# Nanobody variants against the sulfurtransferase TusD

The target was the sulfurtransferase TusD from Gammaproteobacteria.

Target sequence: MSSLSYCLLVTGPAYGTQQASSAYQFAQALVASDHKLHSVFFYREGVQNGNRLVAPASDEFDLVRAWQAMATQHQCNLFICVAAALRRGVADEQQANELNLSAANLADGFELSGLGSLAEAMMLCDRVVQF

Starting nanobody, numbered sequentially along the chain: EVQLVESGGGLVQPGGSLTLSCAASGFTISRYALAWYRQAPGKKRELVAGVNDKGKLVYMDSVKGRFTISRDNAKNSVYLQMNSLRAEDTAVYYCAALDRYRLGIQYWGQGTLVTVSS

The predicted pose of the binder on its target:
């Protein structure tokens, strides 16, 4: 079976809808079947998957930390649309300082990025799948 | 020794044209995605245009219709034809070879300066 490379687009938040959890389950199945996960690009409400201040209930799956672990295990990129993130209160240290925000809350392993990272994924990946 | 060497940069007036070249040595480009990036002073490096090993083209909106990327696997080279240049195109331009099949492997050139000024 030929190995394919994938980029996933995630437009829903970590909780409250099924979009991000479905994307995570797809990513797990993808890497288990000897395919390569190149990157996950978080857009619109999906930017909340990179908010380290998300605190699930004790019996809930911790999706934010699950994405971090997957990126480490499989060396995939976790990109968050910078414009969508800032509009929704997700910022890294650099953006917080430049905009004089009181804090940064981007979870480790995620990177704020422009649409250039999506364009790169479209060039490099065999499949781009939206959730 | 693996190298990508850019050439063709320089000073050009608005509305002018330049062709950038990037020659690879120490590896063959045939299985790589090839791309041009640029970095203006005080800005992050950004993708300009790319072409993968199967011929798929990507252009950022800011250059679409003005720039053309091409690859010549026989000459182990990639080119960027830049037409209708504007002041905002001023930047250091970098050539990159990105491995679609072994993620995390990439080669970069040292950059060539393009200045668009009256």
């Amino acid at each position: 079976m030929s190995s394919l490379s994938y980029c996933l687009l995630v437009t829903g938040p970590a909780y409250g809808t099924q979009q991000a959890s479905s994307a995570y389950q797809f990513a797990q199945a993808l890497v288990a079947s000897d395919h390569k996960l190149h990157s996950v690009f978080f857009y619109r409400e999906g930017v909340q998957n990179g908010n380290r201040l998300v605190a699930p209930a004790s019996d809930e799956f911790d999706l934010v930390r699950a994405w971090q672990a997957m990126a480490t295990q499989h060396q995939c990129n976790l990109f968050i649309c910078v414009a969508a993130a800032l509009r929704r209160g997700v910022a890294d240290e650099q953006q917080a300082n430049e905009l004089n925000l009181s804090a940064a809350n981007l979870a480790d392993g995620f990177e704020l990025s422009g649409l250039g990272s999506l364009a790169e994924a479209m060039m490099l990946c065999d499949r781009v799948v939206q959730f | 020794e693996v190298q990508l060497v850019e050439s063709g940069g320089g000073l050009v007036q608005p509305g002018g044209s330049l062709t950038l070249s990037c020659a690879a040595s120490g590896f063959t480009i045939s299985r790589y995605a090839l791309a041009w990036y640029r970095q203006a002073p005080g800005k992050k490096r950004e993708l300009v245009a790319g072409v993968n090993d199967k011929g798929k083209l990507v252009y950022m909106d800011s250059v679409k219709g003005r720039f053309t990327i091409s690859r010549d696997n026989a000459k182990n080279s990639v080119y960027l034809q830049m037409n209708s240049l504007r002041a905002e195109d001023t930047a250091v331009y970098y050539c990159a070879a990105l491995d679609r099949y072994r993620l995390g492997i990439q080669y970069w050139g040292q950059g060539t300066l393009v200045t668009v000024s009256s």

Every structure and effect on binding described here was computed by a prediction model, and none was measured.

## Trial 1: asparagine 52 to leucine

Changing asparagine 52 to leucine in the binder's CDR2 gave a predicted loss against the starting design, the first incumbent. Asn52 had rested against target Met123 and hydrogen-bonded to its backbone. A leucine side chain cannot make that bond, which may be why the model could not place the variant reliably.

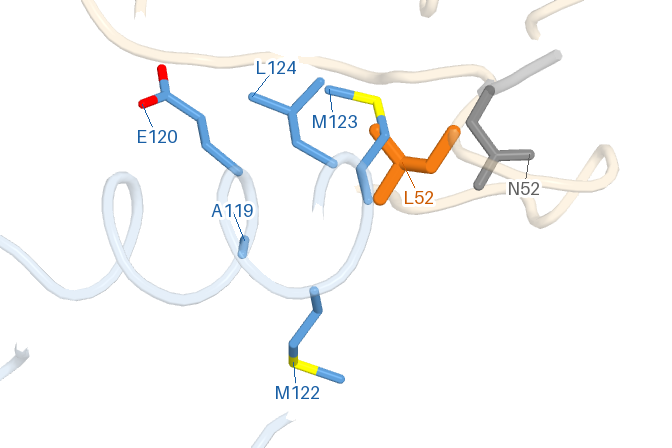
Asparagine 52 to leucine, overlaid on the earlier pose, with the old side chain gray, the new one orange and target Ala119, Glu120, Met122, Met123 and Leu124 blue. Dashes in these pictures mark polar contacts in a single prediction; a bond that most other predictions lack is treated as absent in the text.

## Trial 2: glycine 50 to leucine, leucine 103 to glutamine

With glycine 50 to leucine in CDR2 and leucine 103 to glutamine in CDR3, the binder scored below the incumbent. Gly50 had only grazed target Met123, while Leu103 had lain against target His38. The new pose was uncertain, and either added bulk at 50 or lost hydrophobic contact at 103 could have been responsible.

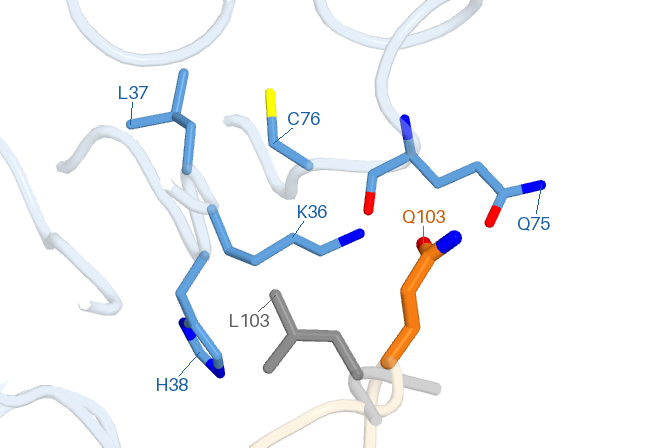
Leucine 103 to glutamine, overlaid on the earlier pose, with target Lys36, Leu37, His38, Gln75 and Cys76.

## Trial 3: glycine 50 to asparagine

The single replacement of glycine 50 to asparagine was inferior by the score. No dependable binding arrangement emerged. Glycine has no side chain, so the result suggested that there was little room for one beside target Met123.

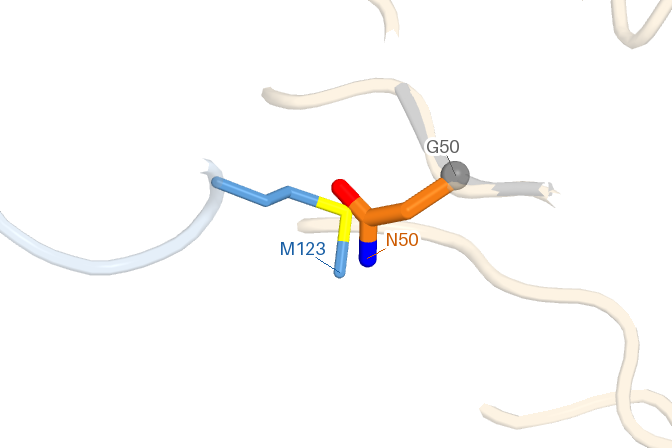
Glycine 50 to asparagine, overlaid on the earlier pose, with target Met123.

## Trial 4: glycine 50 to glutamate, arginine 100 to leucine

Glycine 50 to glutamate, paired with arginine 100 to leucine, came out behind in the prediction. In CDR3, Arg100 had packed against target Leu124 and formed a salt bridge with target Asp126. Leucine could not supply that charge, and glutamate may have crowded position 50, but the model settled on no pose and the effects were not separated.

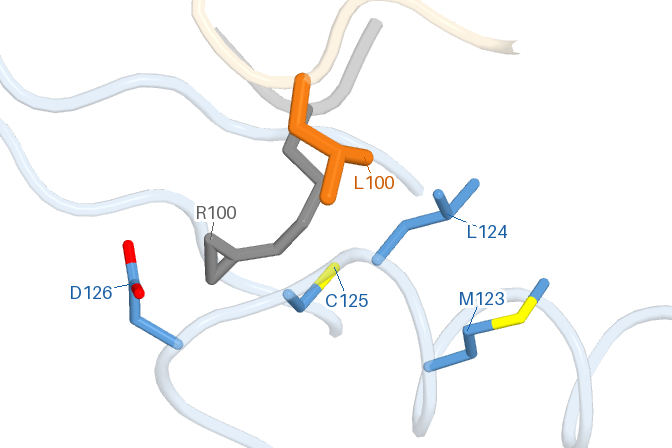
Arginine 100 to leucine, overlaid on the earlier pose, with target Met123, Leu124, Cys125 and Asp126.

## Trial 5: leucines 98 and 103 to phenylalanine

Changing both leucine 98 and leucine 103 to phenylalanine made the nanobody less likely to bind, by the model. These CDR3 leucines had contacted target Leu124 and His38, respectively. The variant's placement was unreliable, perhaps because rigid aromatic rings, though still hydrophobic, fitted one or both sites poorly.

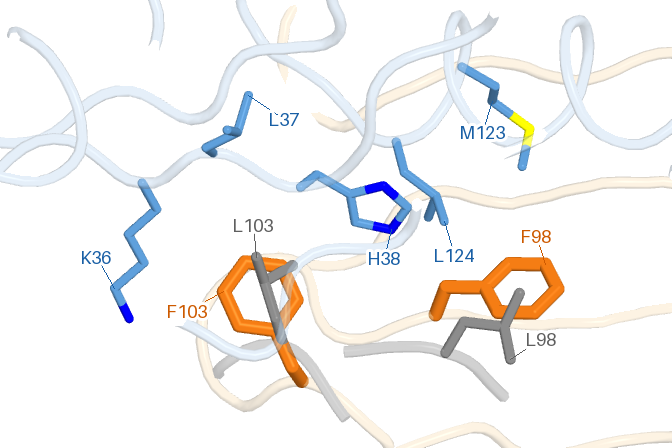
Leucines 98 and 103 to phenylalanine, with target Lys36, Leu37, His38, Met123 and Leu124.

## Trial 6: glycine 50 to isoleucine

Glycine 50 to isoleucine scored below the incumbent. A hydrophobic side chain might have suited nearby target Met123, yet no convincing complex was predicted. Since polar asparagine had also lost, the likelier constraint was space or backbone shape rather than polarity.

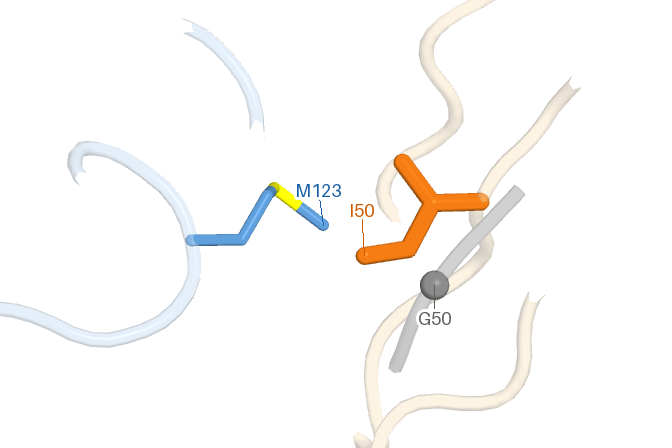
Glycine 50 to isoleucine, with target Met123.

## Trial 7: leucine 103 to serine

A predicted loss followed the replacement of leucine 103 to serine. The pose was again in doubt. Small, polar serine probably could not cover target His38 as leucine had, and this time position 103 had changed alone.

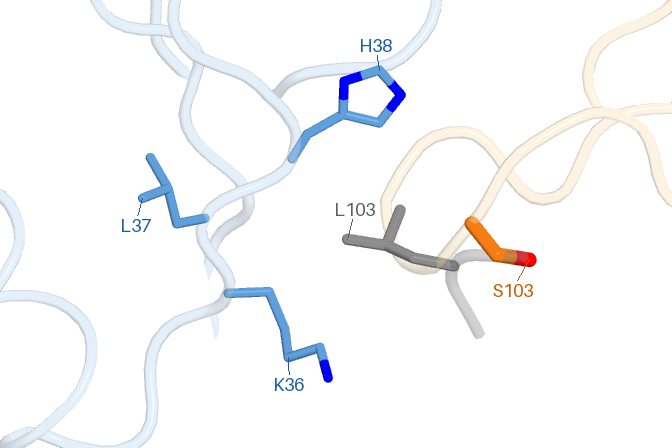
Leucine 103 to serine, overlaid on the earlier pose, with target Lys36, Leu37 and His38.

## Trial 8: tyrosine 101 to arginine

Tyrosine 101 to arginine in CDR3 produced a large predicted gain, and the variant became the incumbent. Neither side chain held a steady contact with the target. Elsewhere, binder Leu103 gained packing against target Ser5 and Leu124, and framework Leu47 met target Met123 as binder Ala33 left it. The effect therefore seemed indirect, possibly through a change in how the loop sat.

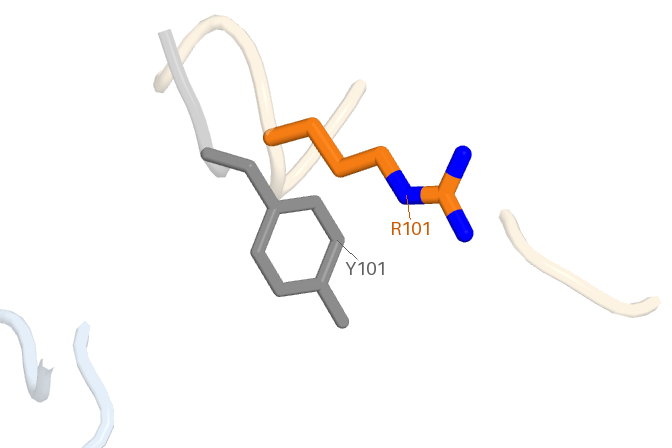
Tyrosine 101 to arginine, with no target residue near enough to draw.

## Trial 9: asparagine 52 to arginine, aspartate 99 to methionine

Asparagine 52 to arginine with aspartate 99 to methionine scored far below the new incumbent. Binder Asn52 had bonded to the backbone of target Met123, whereas Asp99 in CDR3 had only brushed target Leu124. The variant could not be positioned with confidence. Arginine may have been too long to reproduce the bond, although methionine could also have disturbed the loop.

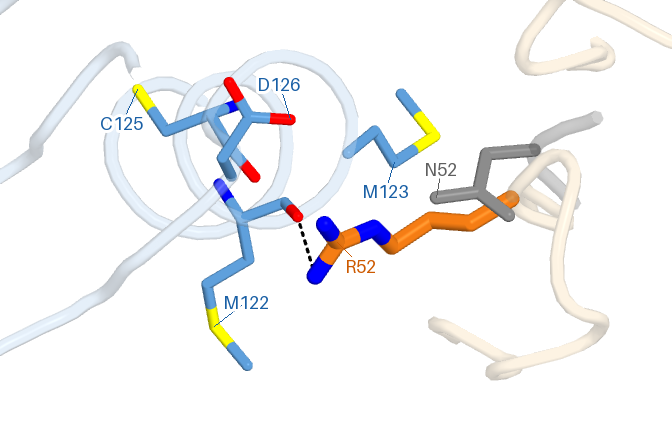
Asparagine 52 to arginine, with target Met122, Met123, Cys125 and Asp126.

## Trial 10: arginine 31 to threonine, glycine 104 to glutamate

Together, arginine 31 to threonine and glycine 104 to glutamate came out ahead in the prediction, and both were carried forward. Position 31 in CDR1 had no lasting target contact in either form, and position 104 in CDR3 stayed at the fringe of target Leu124. The contacts did not explain the gain.

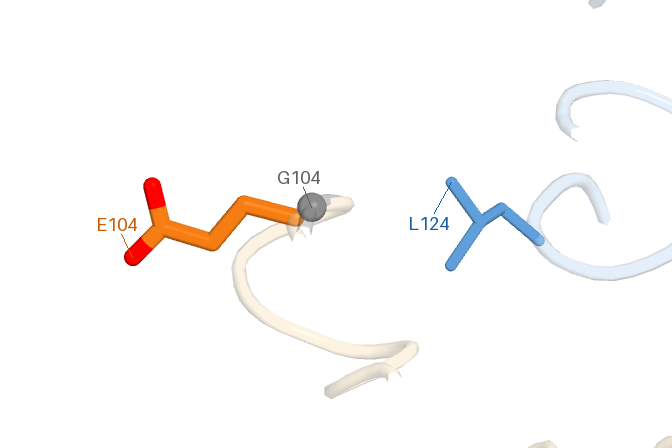
Glycine 104 to glutamate, with target Leu124.

## Trial 11: arginine 100 to glutamine, leucine 103 to histidine

The combination of arginine 100 to glutamine and leucine 103 to histidine was far inferior by the score. Binder Arg100 had hydrogen-bonded to the target backbone at Met123 and Leu124, packed against Leu124 and paired with Asp126. Gln100 merely skimmed Leu124.

Binder His103 lost target Ser5, but packed against target His38, Leu124 and Cys125 and hydrogen-bonded to His38 and the Leu124 backbone. Binder Lys56 also gained a bond to the backbone of target Met122, and binder Ala33 took over from Leu47 on Met123. The new bonds apparently did not offset what was lost, plausibly the arginine's anchoring, though neither replacement was tested alone.

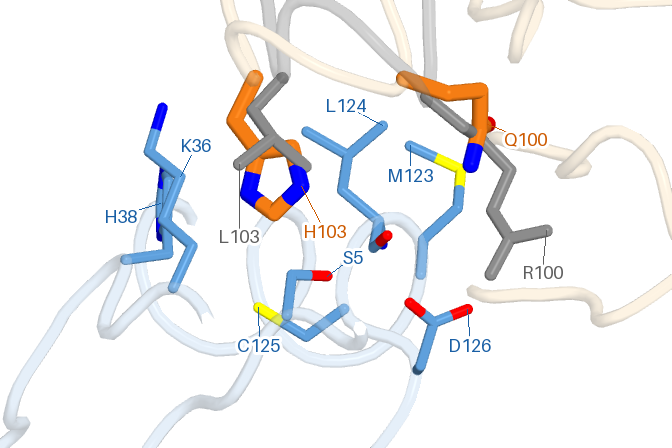
Arginine 100 to glutamine and leucine 103 to histidine, with target Ser5, Lys36, His38, Met123, Leu124, Cys125 and Asp126.

## Trial 12: arginine 101 to tyrosine, leucine 103 to proline

Returning arginine 101 to tyrosine while changing leucine 103 to proline brought a large predicted loss. Tyr101 made only glancing contact with target Ser3, Lys36 and Asp126, and Pro103 gave up leucine's packing against target Ser5, His38 and Leu124. Binder Lys56 and Val58 stopped packing against target Met122, although Lys56 bonded to its backbone, and target Met123 again traded binder Leu47 for Ala33. Undoing trial 8 probably contributed, so proline could not take all the blame.

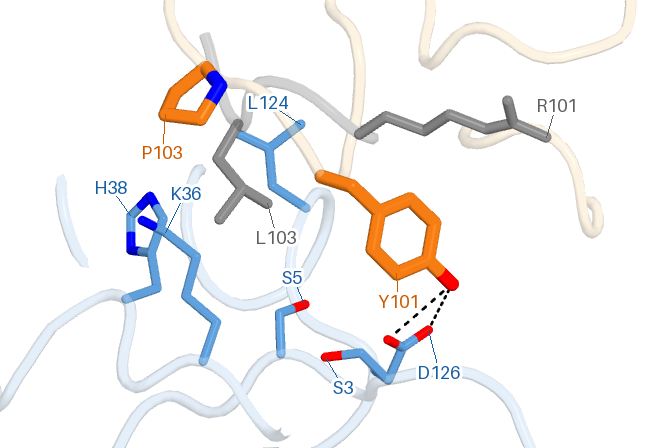
Arginine 101 to tyrosine and leucine 103 to proline, with target Ser3, Ser5, Lys36, His38, Leu124 and Asp126.

## Trial 13: leucine 103 to proline, glutamate 104 to aspartate

Leucine 103 to proline with glutamate 104 to aspartate left the design far less likely to bind, by the model. Pro103 lost leucine's packing and scarcely reached target Lys36, while Asp104 lost the marginal contact with target Leu124. Binder Val58 came away from target Ala119 and Met122, and binder Ala33 replaced Leu47 against target Met123. Proline restricts the backbone and may have reshaped CDR3 enough to shift the wider interface.

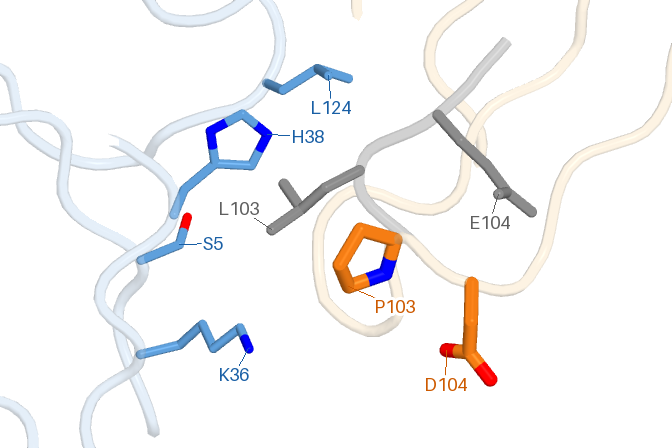
Leucine 103 to proline and glutamate 104 to aspartate, with target Ser5, Lys36, His38 and Leu124.

## Trial 14: lysine 54 to aspartate, leucine 57 to glutamate

In CDR2, lysine 54 to aspartate plus leucine 57 to glutamate came out behind in the prediction. Neither position steadily engaged the target before or after. However, neighbouring Asn52 lost both its hydrogen bond and its packing with target Met123, and binder Lys56 left target Met122. This loosening of CDR2 seemed to outweigh a new bond from binder Arg100 to the backbone of target Cys125.

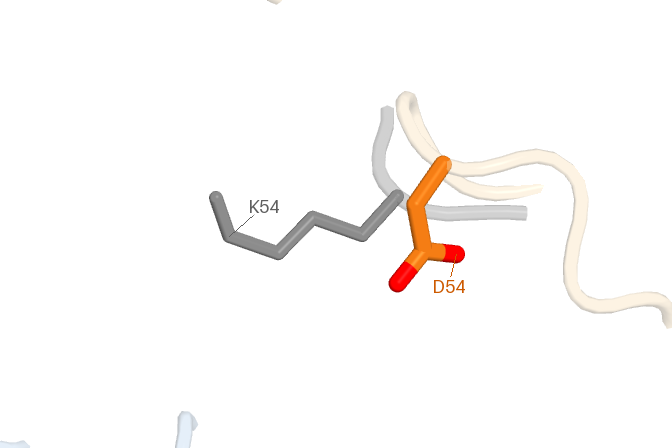
Lysine 54 to aspartate, with no target residue near enough to draw.

## Trial 15: asparagine 52 to aspartate, aspartate 99 to tyrosine

The variant with asparagine 52 to aspartate and aspartate 99 to tyrosine scored far below the incumbent. It yielded no trustworthy pose. Aspartate matches asparagine in size but lacks its amide hydrogen-bond donor, which the backbone of target Met123 probably required. A bulky tyrosine near target Leu124 remained another possible cause.

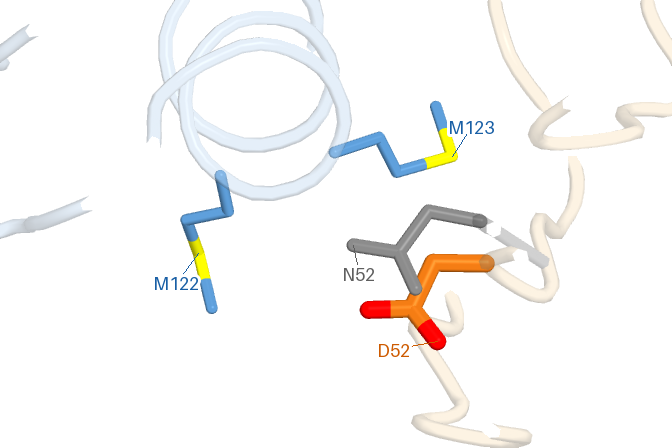
Asparagine 52 to aspartate, with target Met122 and Met123.

## Trial 16: leucine 98 to phenylalanine, glutamate 104 to tyrosine

Leucine 98 to phenylalanine with glutamate 104 to tyrosine was far inferior by the score. Phe98 still lay against target Leu124, but Tyr104 found no stable partner. Binder Leu47 moved from target Met123 to Glu120, and binder Leu103 lost target Ser5. One or both rings may have nudged the binder out of its earlier fit.

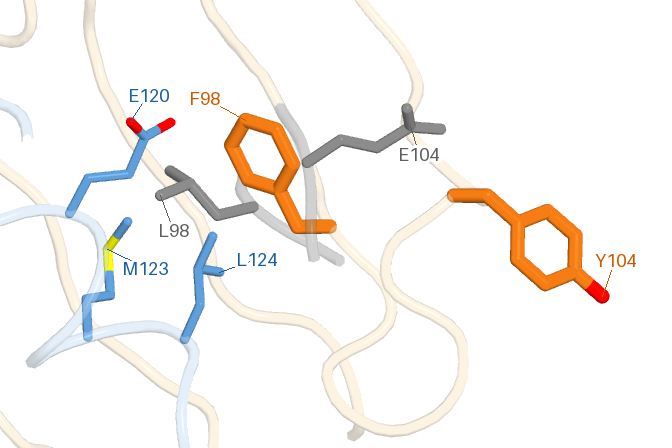
Leucine 98 to phenylalanine and glutamate 104 to tyrosine, with target Glu120, Met123 and Leu124.

## Trial 17: lysine 54 to glutamate, lysine 56 to leucine

Lysine 54 to glutamate with lysine 56 to leucine was superior by the score, and both CDR2 replacements entered the incumbent. Position 54 still had no steady target contact, while Leu56 packed against target Met122 as lysine had. Binder Arg100 gained a bond to the backbone of target Cys125, and framework Met60 lost contact with target Leu115. Leucine may have been the better partner for a nonpolar methionine, but its contribution was not isolated.

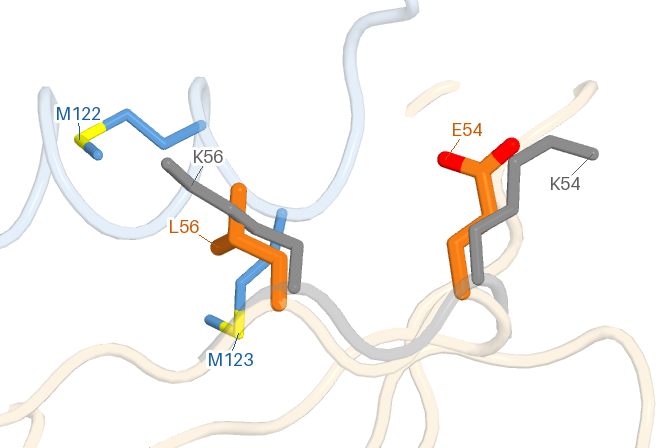
Lysine 54 to glutamate and lysine 56 to leucine, with target Met122 and Met123.

## The final incumbent

The best design came from trial 17 and scored far above the start, with a confidently predicted interface. It carried arginine 31 to threonine, lysine 54 to glutamate, lysine 56 to leucine, tyrosine 101 to arginine and glycine 104 to glutamate.

Final sequence: EVQLVESGGGLVQPGGSLTLSCAASGFTISTYALAWYRQAPGKKRELVAGVNDEGLLVYMDSVKGRFTISRDNAKNSVYLQMNSLRAEDTAVYYCAALDRRRLEIQYWGQGTLVTVSS

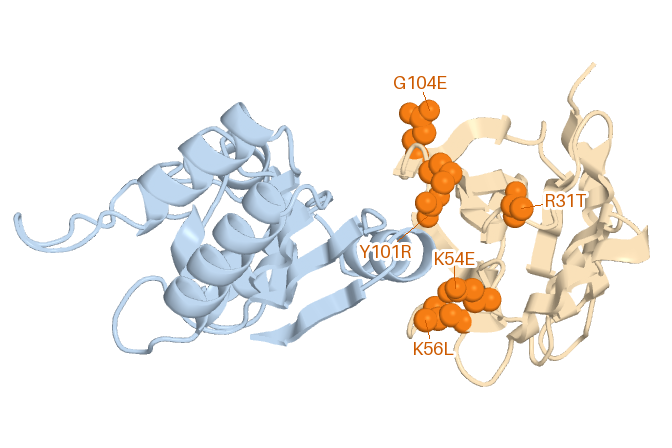
The final complex, with the target pale blue, the binder pale orange and side chains that differ from the start as orange spheres.

## What the predictions favored against TusD

The predictions favored aliphatic side chains over the target's helical patch of Ala119, Met122, Met123 and Leu124, supplied by binder Leu47, Leu56, Val58 and Leu98. Binder Leu103 extended this cover from target Leu124 to Ser5, Lys36 and His38.

Polar anchors complemented the packing. Binder Tyr37 hydrogen-bonded to target Glu120, and the small amide of Asn52 suited the backbone of target Met123. Long, positively charged Arg100 reached both the target backbone from Met123 to Cys125 and target Asp126. Arginine was also strongly preferred to tyrosine at binder position 101, despite making no steady contact.

The predictions argued against adding a side chain at binder Gly50 or giving up Asn52 or Leu103, each of which lost as a single replacement. Removing Arg100, placing phenylalanine at 98 and putting proline at 103 also looked best avoided, though that evidence came only from paired replacements.